# Shaping a nanobody against a pentapeptide repeat protein

An arginine stands out on this surface, a positive charge on a strand beside loops rich in aspartate and glutamate. It belongs to our target, a pentapeptide repeat protein from Acinetobacter, and our binder is a nanobody. All structures and binding effects here are computed, not measured.

Target sequence: MNIKEKSLTKYRIDLRNDVVNILGPNLELNECEIISNCETEAIAIAGIKMNGGVFEQNRSLVNFNFEKAHFNNVLFKGNYIGCDFGDWDLEERSSISNCDFSLALLDGCRFLRCDPNYIQFPKWPCFTIISPCEARQYVLSRNWPEKIGVILSIYTDTDPECVAVTGDASRIAKKNRITLLELRELLLKIPNILIVD

Starting nanobody: QVQLQESGGGLVQAGGSLRLSCAASERSLSTYSMGWFRQAPGREREFLAQIAWFMGNTYYAESVKDRTTISRDNAKNTVYLEMNNLNADDTGIYFCAASKRRRALKVEKYVYWGQGTQVTVSS

In silico complex, binder last:
Amino acid sequence: MNIKEKSLTKYRIDLRNDVVNILGPNLELNECEIISNCETEAIAIAGIKMNGGVFEQNRSLVNFNFEKAHFNNVLFKGNYIGCDFGDWDLEERSSISNCDFSLALLDGCRFLRCDPNYIQFPKWPCFTIISPCEARQYVLSRNWPEKIGVILSIYTDTDPECVAVTGDASRIAKKNRITLLELRELLLKIPNILIVD
Amino acid sequence: QVQLQESGGGLVQAGGSLRLSCAASERSLSTYSMGWFRQAPGREREFLAQIAWFMGNTYYAESVKDRTTISRDNAKNTVYLEMNNLNADDTGIYFCAASKRRRALKVEKYVYWGQGTQVTVSS
Repeated sequence: MNIKEKSLTKYRIDLRNDVVNILGPNLELNECEIISNCETEAIAIAGIKMNGGVFEQNRSLVNFNFEKAHFNNVLFKGNYIGCDFGDWDLEERSSISNCDFSLALLDGCRFLRCDPNYIQFPKWPCFTIISPCEARQYVLSRNWPEKIGVILSIYTDTDPECVAVTGDASRIAKKNRITLLELRELLLKIPNILIVD
Repeated sequence: QVQLQESGGGLVQAGGSLRLSCAASERSLSTYSMGWFRQAPGREREFLAQIAWFMGNTYYAESVKDRTTISRDNAKNTVYLEMNNLNADDTGIYFCAASKRRRALKVEKYVYWGQGTQVTVSS
């Protein structure tokens, strides 16, 4: 599906995985629903502005860059693995504000060049480290069970443009043979940790 | 700042294989997606392979995917390119590069570049 150069209001957009779907340039969506069944190779964002509505992934989205997009007051649903929300470069013109991830699962995802106070982050068992580069010295100075310290050292090894990193504690606990409760207690000691219940 | 250094180039016989290494100094590669490119004489730099930093997903140019492998060793801060069944068209300068982006298949998405290593395939 190629959608460009228009403004839509209260429209449902279904994206299929059997074609490359191109969103933009100059696409404005007001209170629309994007329902995606796509893997990363089937979606290209070429310039969108989305105000209100829902962005929903029915299939896990892996290593996707949410750049060239302005999201304001959008509800995100689905599973996002290794995705970036925002842009590293000022010239790429991306923004995210007043967006809600409380119904989403995010694993190893980064938030770039935005105000985390205007993001509703995913609920436990997801966890979020705000300003992760500031937590790095604590992570490196502490002993961690198994490979948890390696994972957290990677999450906190970021440039300051990364304002938040969200991980999946369930995956980390399973891979390190530690209970979810034990992991939560360790995570709560991290500076700038945010756990939403 | 990431400083990248390729090694493992040189003269290779047609039908042979290459294994290139790319090591970083000053900074860990573990939060960068790493790519390999090559430049044949008189041609533009072409994408070969990328390995993403999270979960190690790999992406390959269609022209080489059946005979190419990218891998990384975060403990050694090193990325590798292996390519089999070399022919004369594989002659060129091979570059490693780093991107902050997750999936990046184009030259302009890469911000740090090595100096390159020459690979020459003889008949």

Numbering runs sequentially along each chain, without an antibody scheme. Every substitution is made in the binder and judged against the parent sequence, the best design so far.

## 1. Thr31 to Asp

How does Thr31 to Asp, in CDR1, compare with the parent sequence? It is predicted to underperform. Threonine packs against target Ile154 and Asp157, hydrogen bonding to the latter's backbone. With aspartate, no reliable pose emerges; in this background, the charge may sit badly beside an acidic loop.

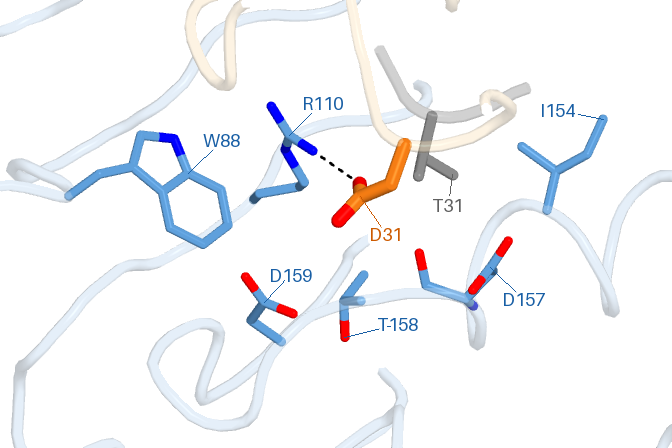
Thr31 to Asp near target Arg110, Ile154 and Asp157, with the old side chain gray, the new orange and target residues blue. Only one of the repeated predictions is pictured each time, with dashes for its possible hydrogen bonds; the discussion ignores those that don't recur across predictions.

## 2. Ser28 to Ala

True or false: Ser28 to Ala, in CDR1, favors binding? False; predicted binding falls sharply. Serine only grazes target Asp157, yet the alanine design cannot be placed confidently. The hydroxyl may matter, though so light a contact hardly explains the loss.

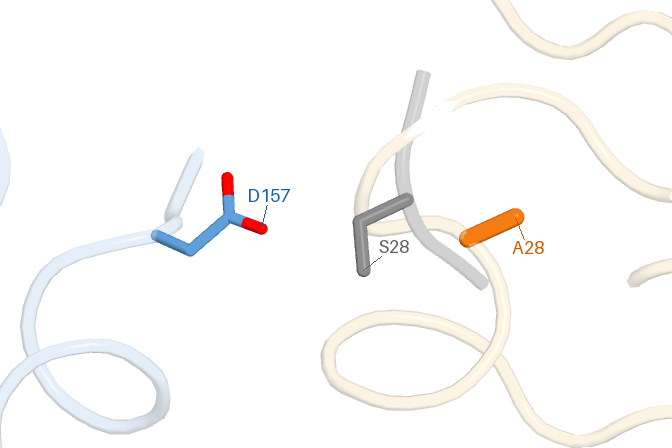
Ser28 to Ala, laid onto the earlier pose beside target Asp157.

## 3. Phe54 to Gly

What does Phe54 to Gly, in CDR2, do to binding? It severely impairs it in the prediction. The ring rests against target Ile81, Gly82, Asp107, Gly108 and Tyr155. Glycine yields no dependable pose, presumably because nothing covers that patch.

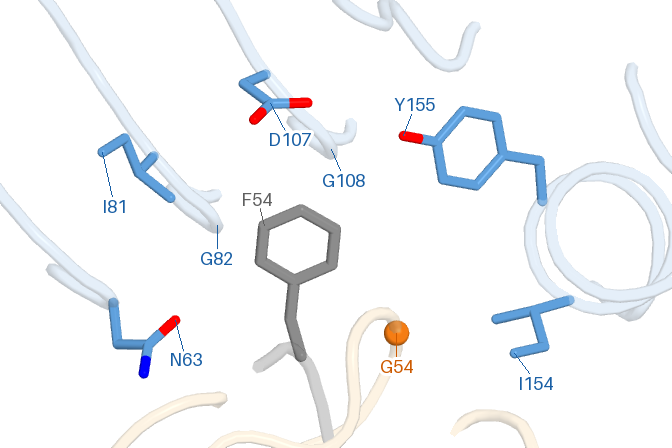
Phe54 to Gly near target Ile81, Gly108 and Tyr155.

## 4. Ala52 to Ile

Suppose we change Ala52 to Ile in CDR2: what happens? Predicted binding improves greatly. Alanine scarcely reaches target Asn63, whereas isoleucine packs against it, probably filling spare room. The gain comes despite lost packing at binder Trp53 and Phe54. This becomes the parent sequence.

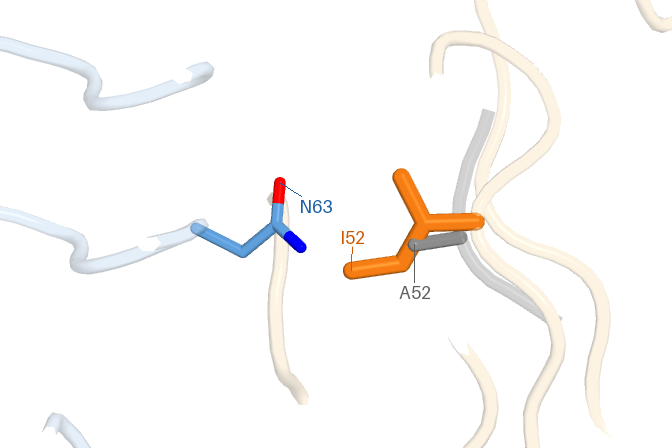
Ala52 to Ile beside target Asn63.

## 5. Asn57 to Glu, Tyr59 to His, Arg103 to Asn

Do Asn57 to Glu and Tyr59 to His in CDR2, with Arg103 to Asn in CDR3, strengthen binding? No, it is predicted to weaken. Glu57 keeps the hydrogen bond to target Asn63 but brings negative charge near target Glu41. His59 loses tyrosine's bond to Asn63, and Asn103 gives up arginine's packing on target Thr40, Glu41 and Asn63. Any of these could contribute.

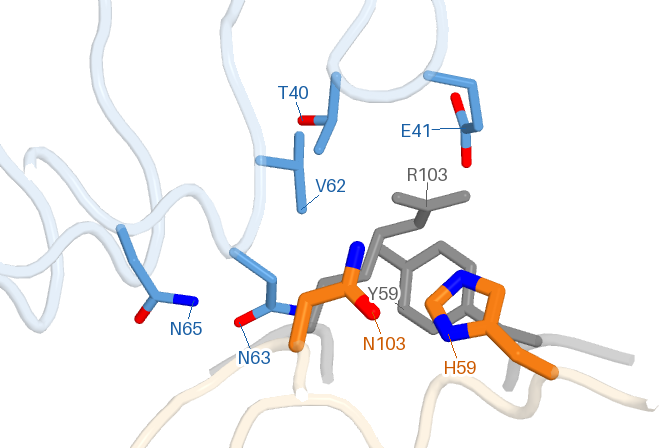
Arg103 to Asn and Tyr59 to His near target Thr40, Glu41 and Asn63.

## 6. Lys109 to His

Does Lys109 to His, in CDR3, gain or lose affinity? It loses a great deal of predicted affinity. Lysine forms a salt bridge with target Glu67; histidine makes no lasting contact. Binder Arg102 also loses its bridge to target Asp84, so the cost may reflect wider disturbance of the loop.

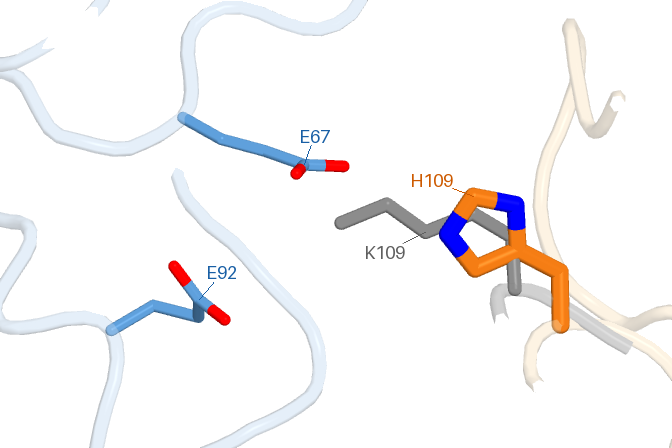
Lys109 to His near target Glu67 and Glu92.

## 7. Met55 to Lys

How does Met55 to Lys, in CDR2, fare against the parent sequence? It is predicted to do far worse. Methionine brushes target Ile81. Lysine packs there and bridges to target Asp107, but also presses against the positive target Arg171, while binder Phe54 leaves target Tyr155. Those costs may outweigh the new salt bridge.

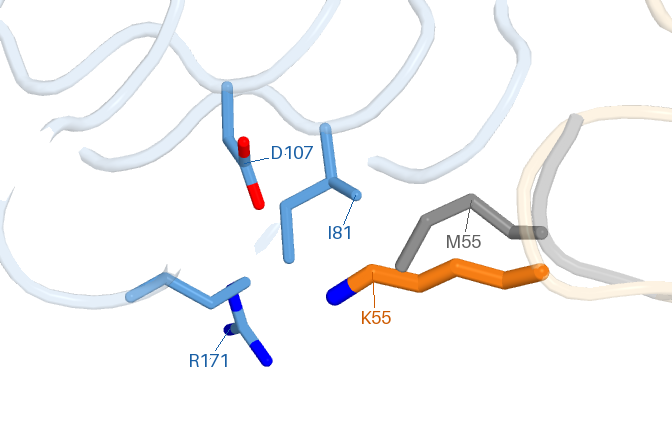
Met55 to Lys among target Ile81, Asp107 and Arg171.

## 8. Thr31 to Asp, Asn57 to Asp, Lys100 to Arg

True or false: Thr31 to Asp, Asn57 to Asp and CDR3's Lys100 to Arg together favor binding? True, by the prediction, and all three carry forward. Asp31 trades threonine's bond to target Asp157 for a salt bridge with target Arg110. Asp57 retains the bond to target Asn63. Arg100 keeps lysine's contacts, including target Trp88 and Asp159, and adds a bridge to target Glu161.

We cannot divide the credit. Asp31 fared worse alone in the starting nanobody, so its surroundings evidently matter.

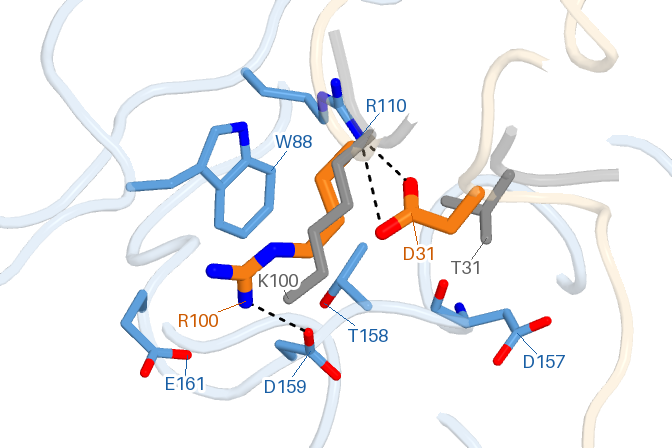
Lys100 to Arg and Thr31 to Asp near target Trp88, Arg110, Asp159 and Glu161.

## 9. Met55 to Asn

And Met55 to Asn? It improves modelled binding. Methionine's glancing touch on target Ile81 gives way to a hydrogen bond with target Asn63, and binder Asp31 gains one to target Thr158. A short, neutral amide seems to suit this spot better than lysine's long, charged chain. Asn55 joins the parent sequence.

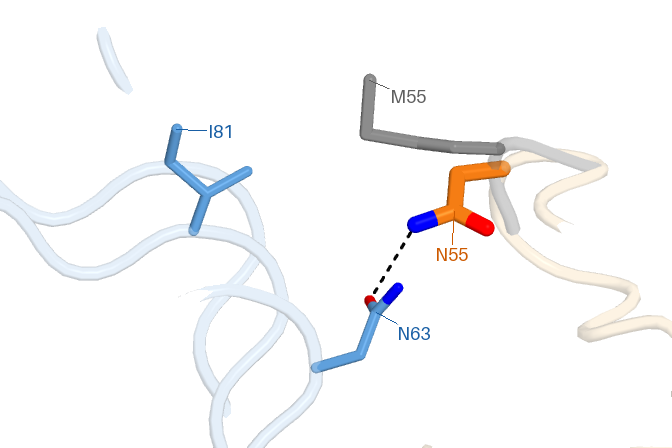
Met55 to Asn near target Asn63 and Ile81.

## 10. Arg27 to Lys

Suppose we change Arg27 to Lys in CDR1: what follows? Probably little change in predicted binding. Either positive side chain forms a salt bridge with target Asp159. The parent sequence keeps arginine.

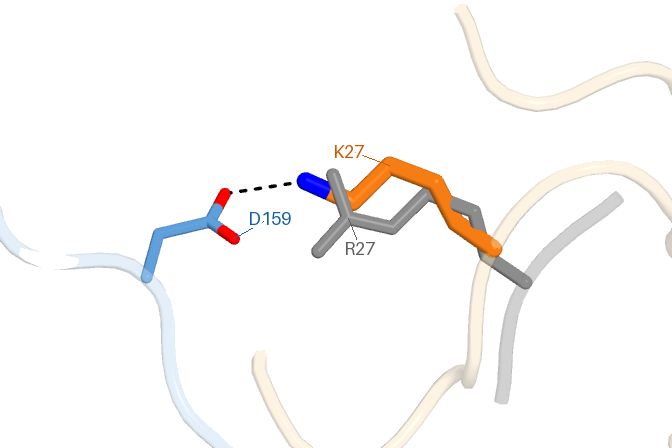
Arg27 to Lys beside target Asp159.

## 11. Arg102 to Tyr

Does Arg102 to Tyr, in CDR3, strengthen binding? No, predicted binding becomes much weaker. Arginine bridges to target Asp84 and hydrogen bonds to the backbones of target Gly82 and Gly108. Tyrosine packs extensively and bonds to target Arg110, but loses the Asp84 bridge and the Gly82 bond. Bulk apparently cannot replace arginine's charge and spread of hydrogen bond donors.

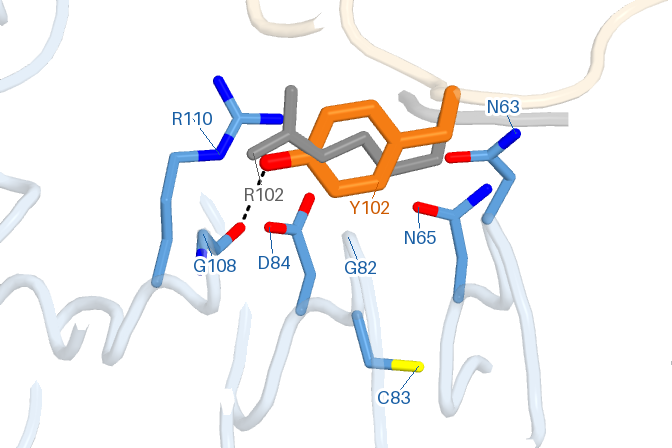
Arg102 to Tyr among target Gly82, Asp84, Gly108 and Arg110.

## 12. Arg27 to Asn

Does Arg27 to Asn gain or lose affinity? Neither; predicted affinity is about the same, and the parent sequence stands. The bridge to target Asp159 disappears, and asparagine finds no stable partner. That bridge seems dispensable, perhaps because water competes for it.

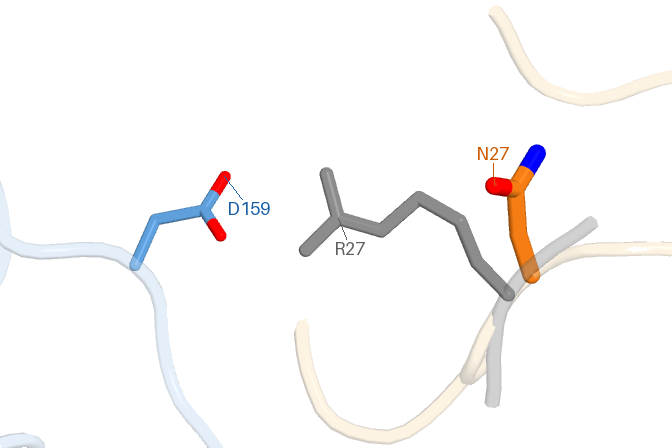
Arg27 to Asn near target Asp159.

## 13. Tyr59 to Leu

How does Tyr59 to Leu compare with the parent sequence? It is expected to bind less well. Tyrosine hydrogen bonds to target Asn63; leucine makes no persistent contact, and binder Arg103 stops packing on Asn63. Histidine lost the same bond, suggesting that tyrosine's reach and hydroxyl both help.

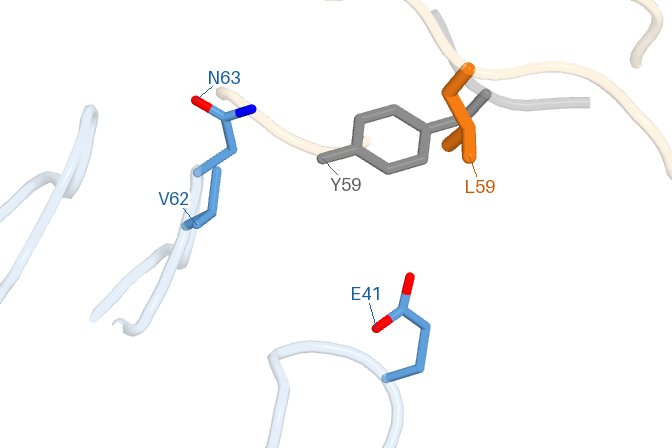
Tyr59 to Leu near target Glu41, Val62 and Asn63.

## 14. Ile52 to Gly

True or false: Ile52 to Gly favors binding? False; the prediction strongly disfavors it. Packing on target Asn63 vanishes, and binder Asp31 loses hydrogen bonds to target Arg110 and Asp159. Like alanine, glycine is probably too small, and it may also loosen CDR2.

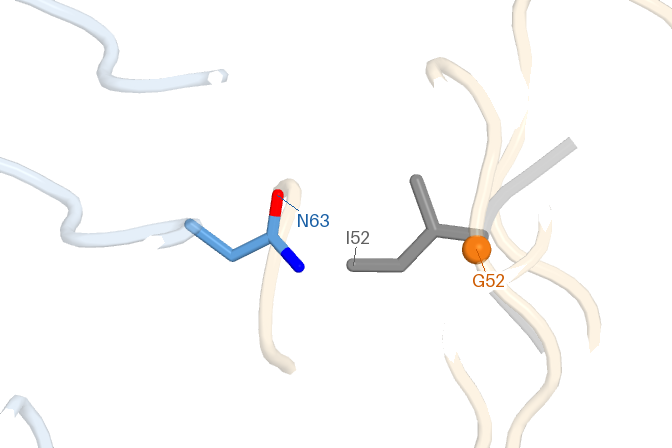
Ile52 to Gly beside target Asn63.

## 15. Ile52 to Val, Phe54 to Met, Lys109 to Glu

What about Ile52 to Val, Phe54 to Met and Lys109 to Glu together? Predicted binding hardly changes, so the parent sequence stays. Valine has only a light touch on target Asn63. Methionine preserves phenylalanine's packing on target Gly108, Ile154 and Tyr155 and adds Arg110. Glu109 loses both the bridge to target Glu67 and the like-charge pairing with target Lys68.

Gains could mask losses here. Still, the missing Glu67 bridge alone seems insufficient to explain histidine's earlier result.

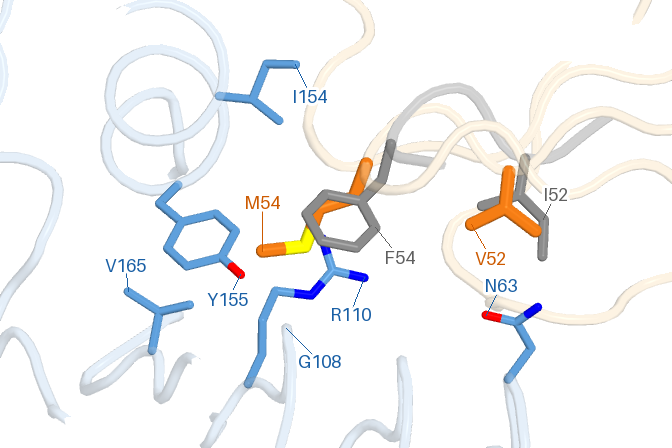
Phe54 to Met and Ile52 to Val near target Asn63, Gly108, Ile154 and Tyr155.

## 16. Ser28 to Ala, Phe54 to Asp, Arg102 to Gly

Suppose we combine Ser28 to Ala, Phe54 to Asp and Arg102 to Gly: what happens? Predicted binding weakens drastically, and the pose shifts. Ala28 loses the hydrogen bond serine now makes to target Asp157, Asp54 leaves the patch around target Tyr155, and Gly102 exchanges arginine's network for a faint touch on target Asn63. Each position has proved sensitive, so none takes sole blame.

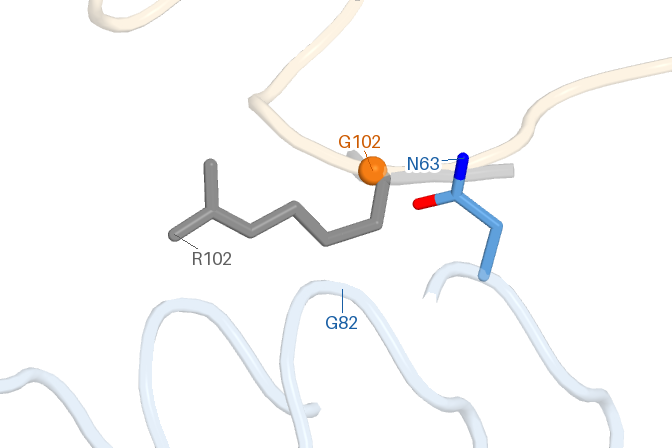
Arg102 to Gly near target Asn63 and Gly82, with the old binder laid onto the new pose.

## What the target wants

The best is design 9, with Asp31, Ile52, Asn55, Asp57 and Arg100. It has a confidently modelled interface and is predicted to bind far better than the starting nanobody.

Final nanobody: QVQLQESGGGLVQAGGSLRLSCAASERSLSDYSMGWFRQAPGREREFLAQIIWFNGDTYYAESVKDRTTISRDNAKNTVYLEMNNLNADDTGIYFCAASRRRRALKVEKYVYWGQGTQVTVSS

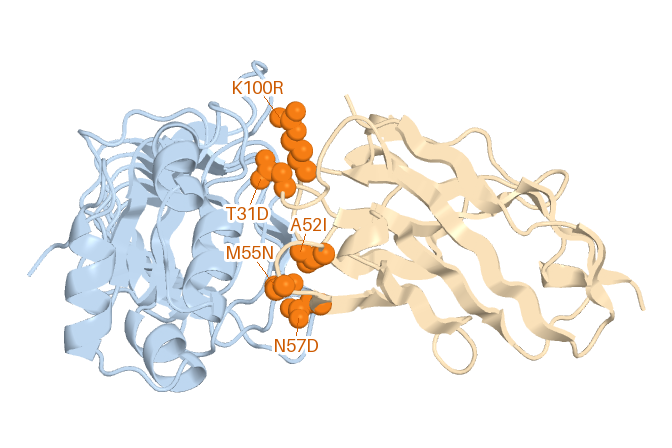
The final complex, with the target pale blue, the binder pale orange and side chains that differ from the start as orange spheres.

In CDR3, the predictions favor Arg102 reaching target Asp84 and the nearby glycine backbones. It sits within a run of arginines, from binder positions 100 to 103, that meets target Trp88, Asp159, Glu67 and Glu41.

In CDR2, they favor surrounding target Asn63 with a branched hydrophobic residue at 52 and hydrogen bonding partners at 55, 57 and 59. Position 54 suits a large nonpolar side chain against target Ile154 and Tyr155.

In CDR1, they favor Ser28 beside target Asp157 and, in the later background, Asp31 facing target Arg110. Position 27 is forgiving.

The predictions argue against glycine at binder positions 52 or 54, alanine at 28, lysine at 55, leucine at 59, histidine at 109, and giving up Arg102.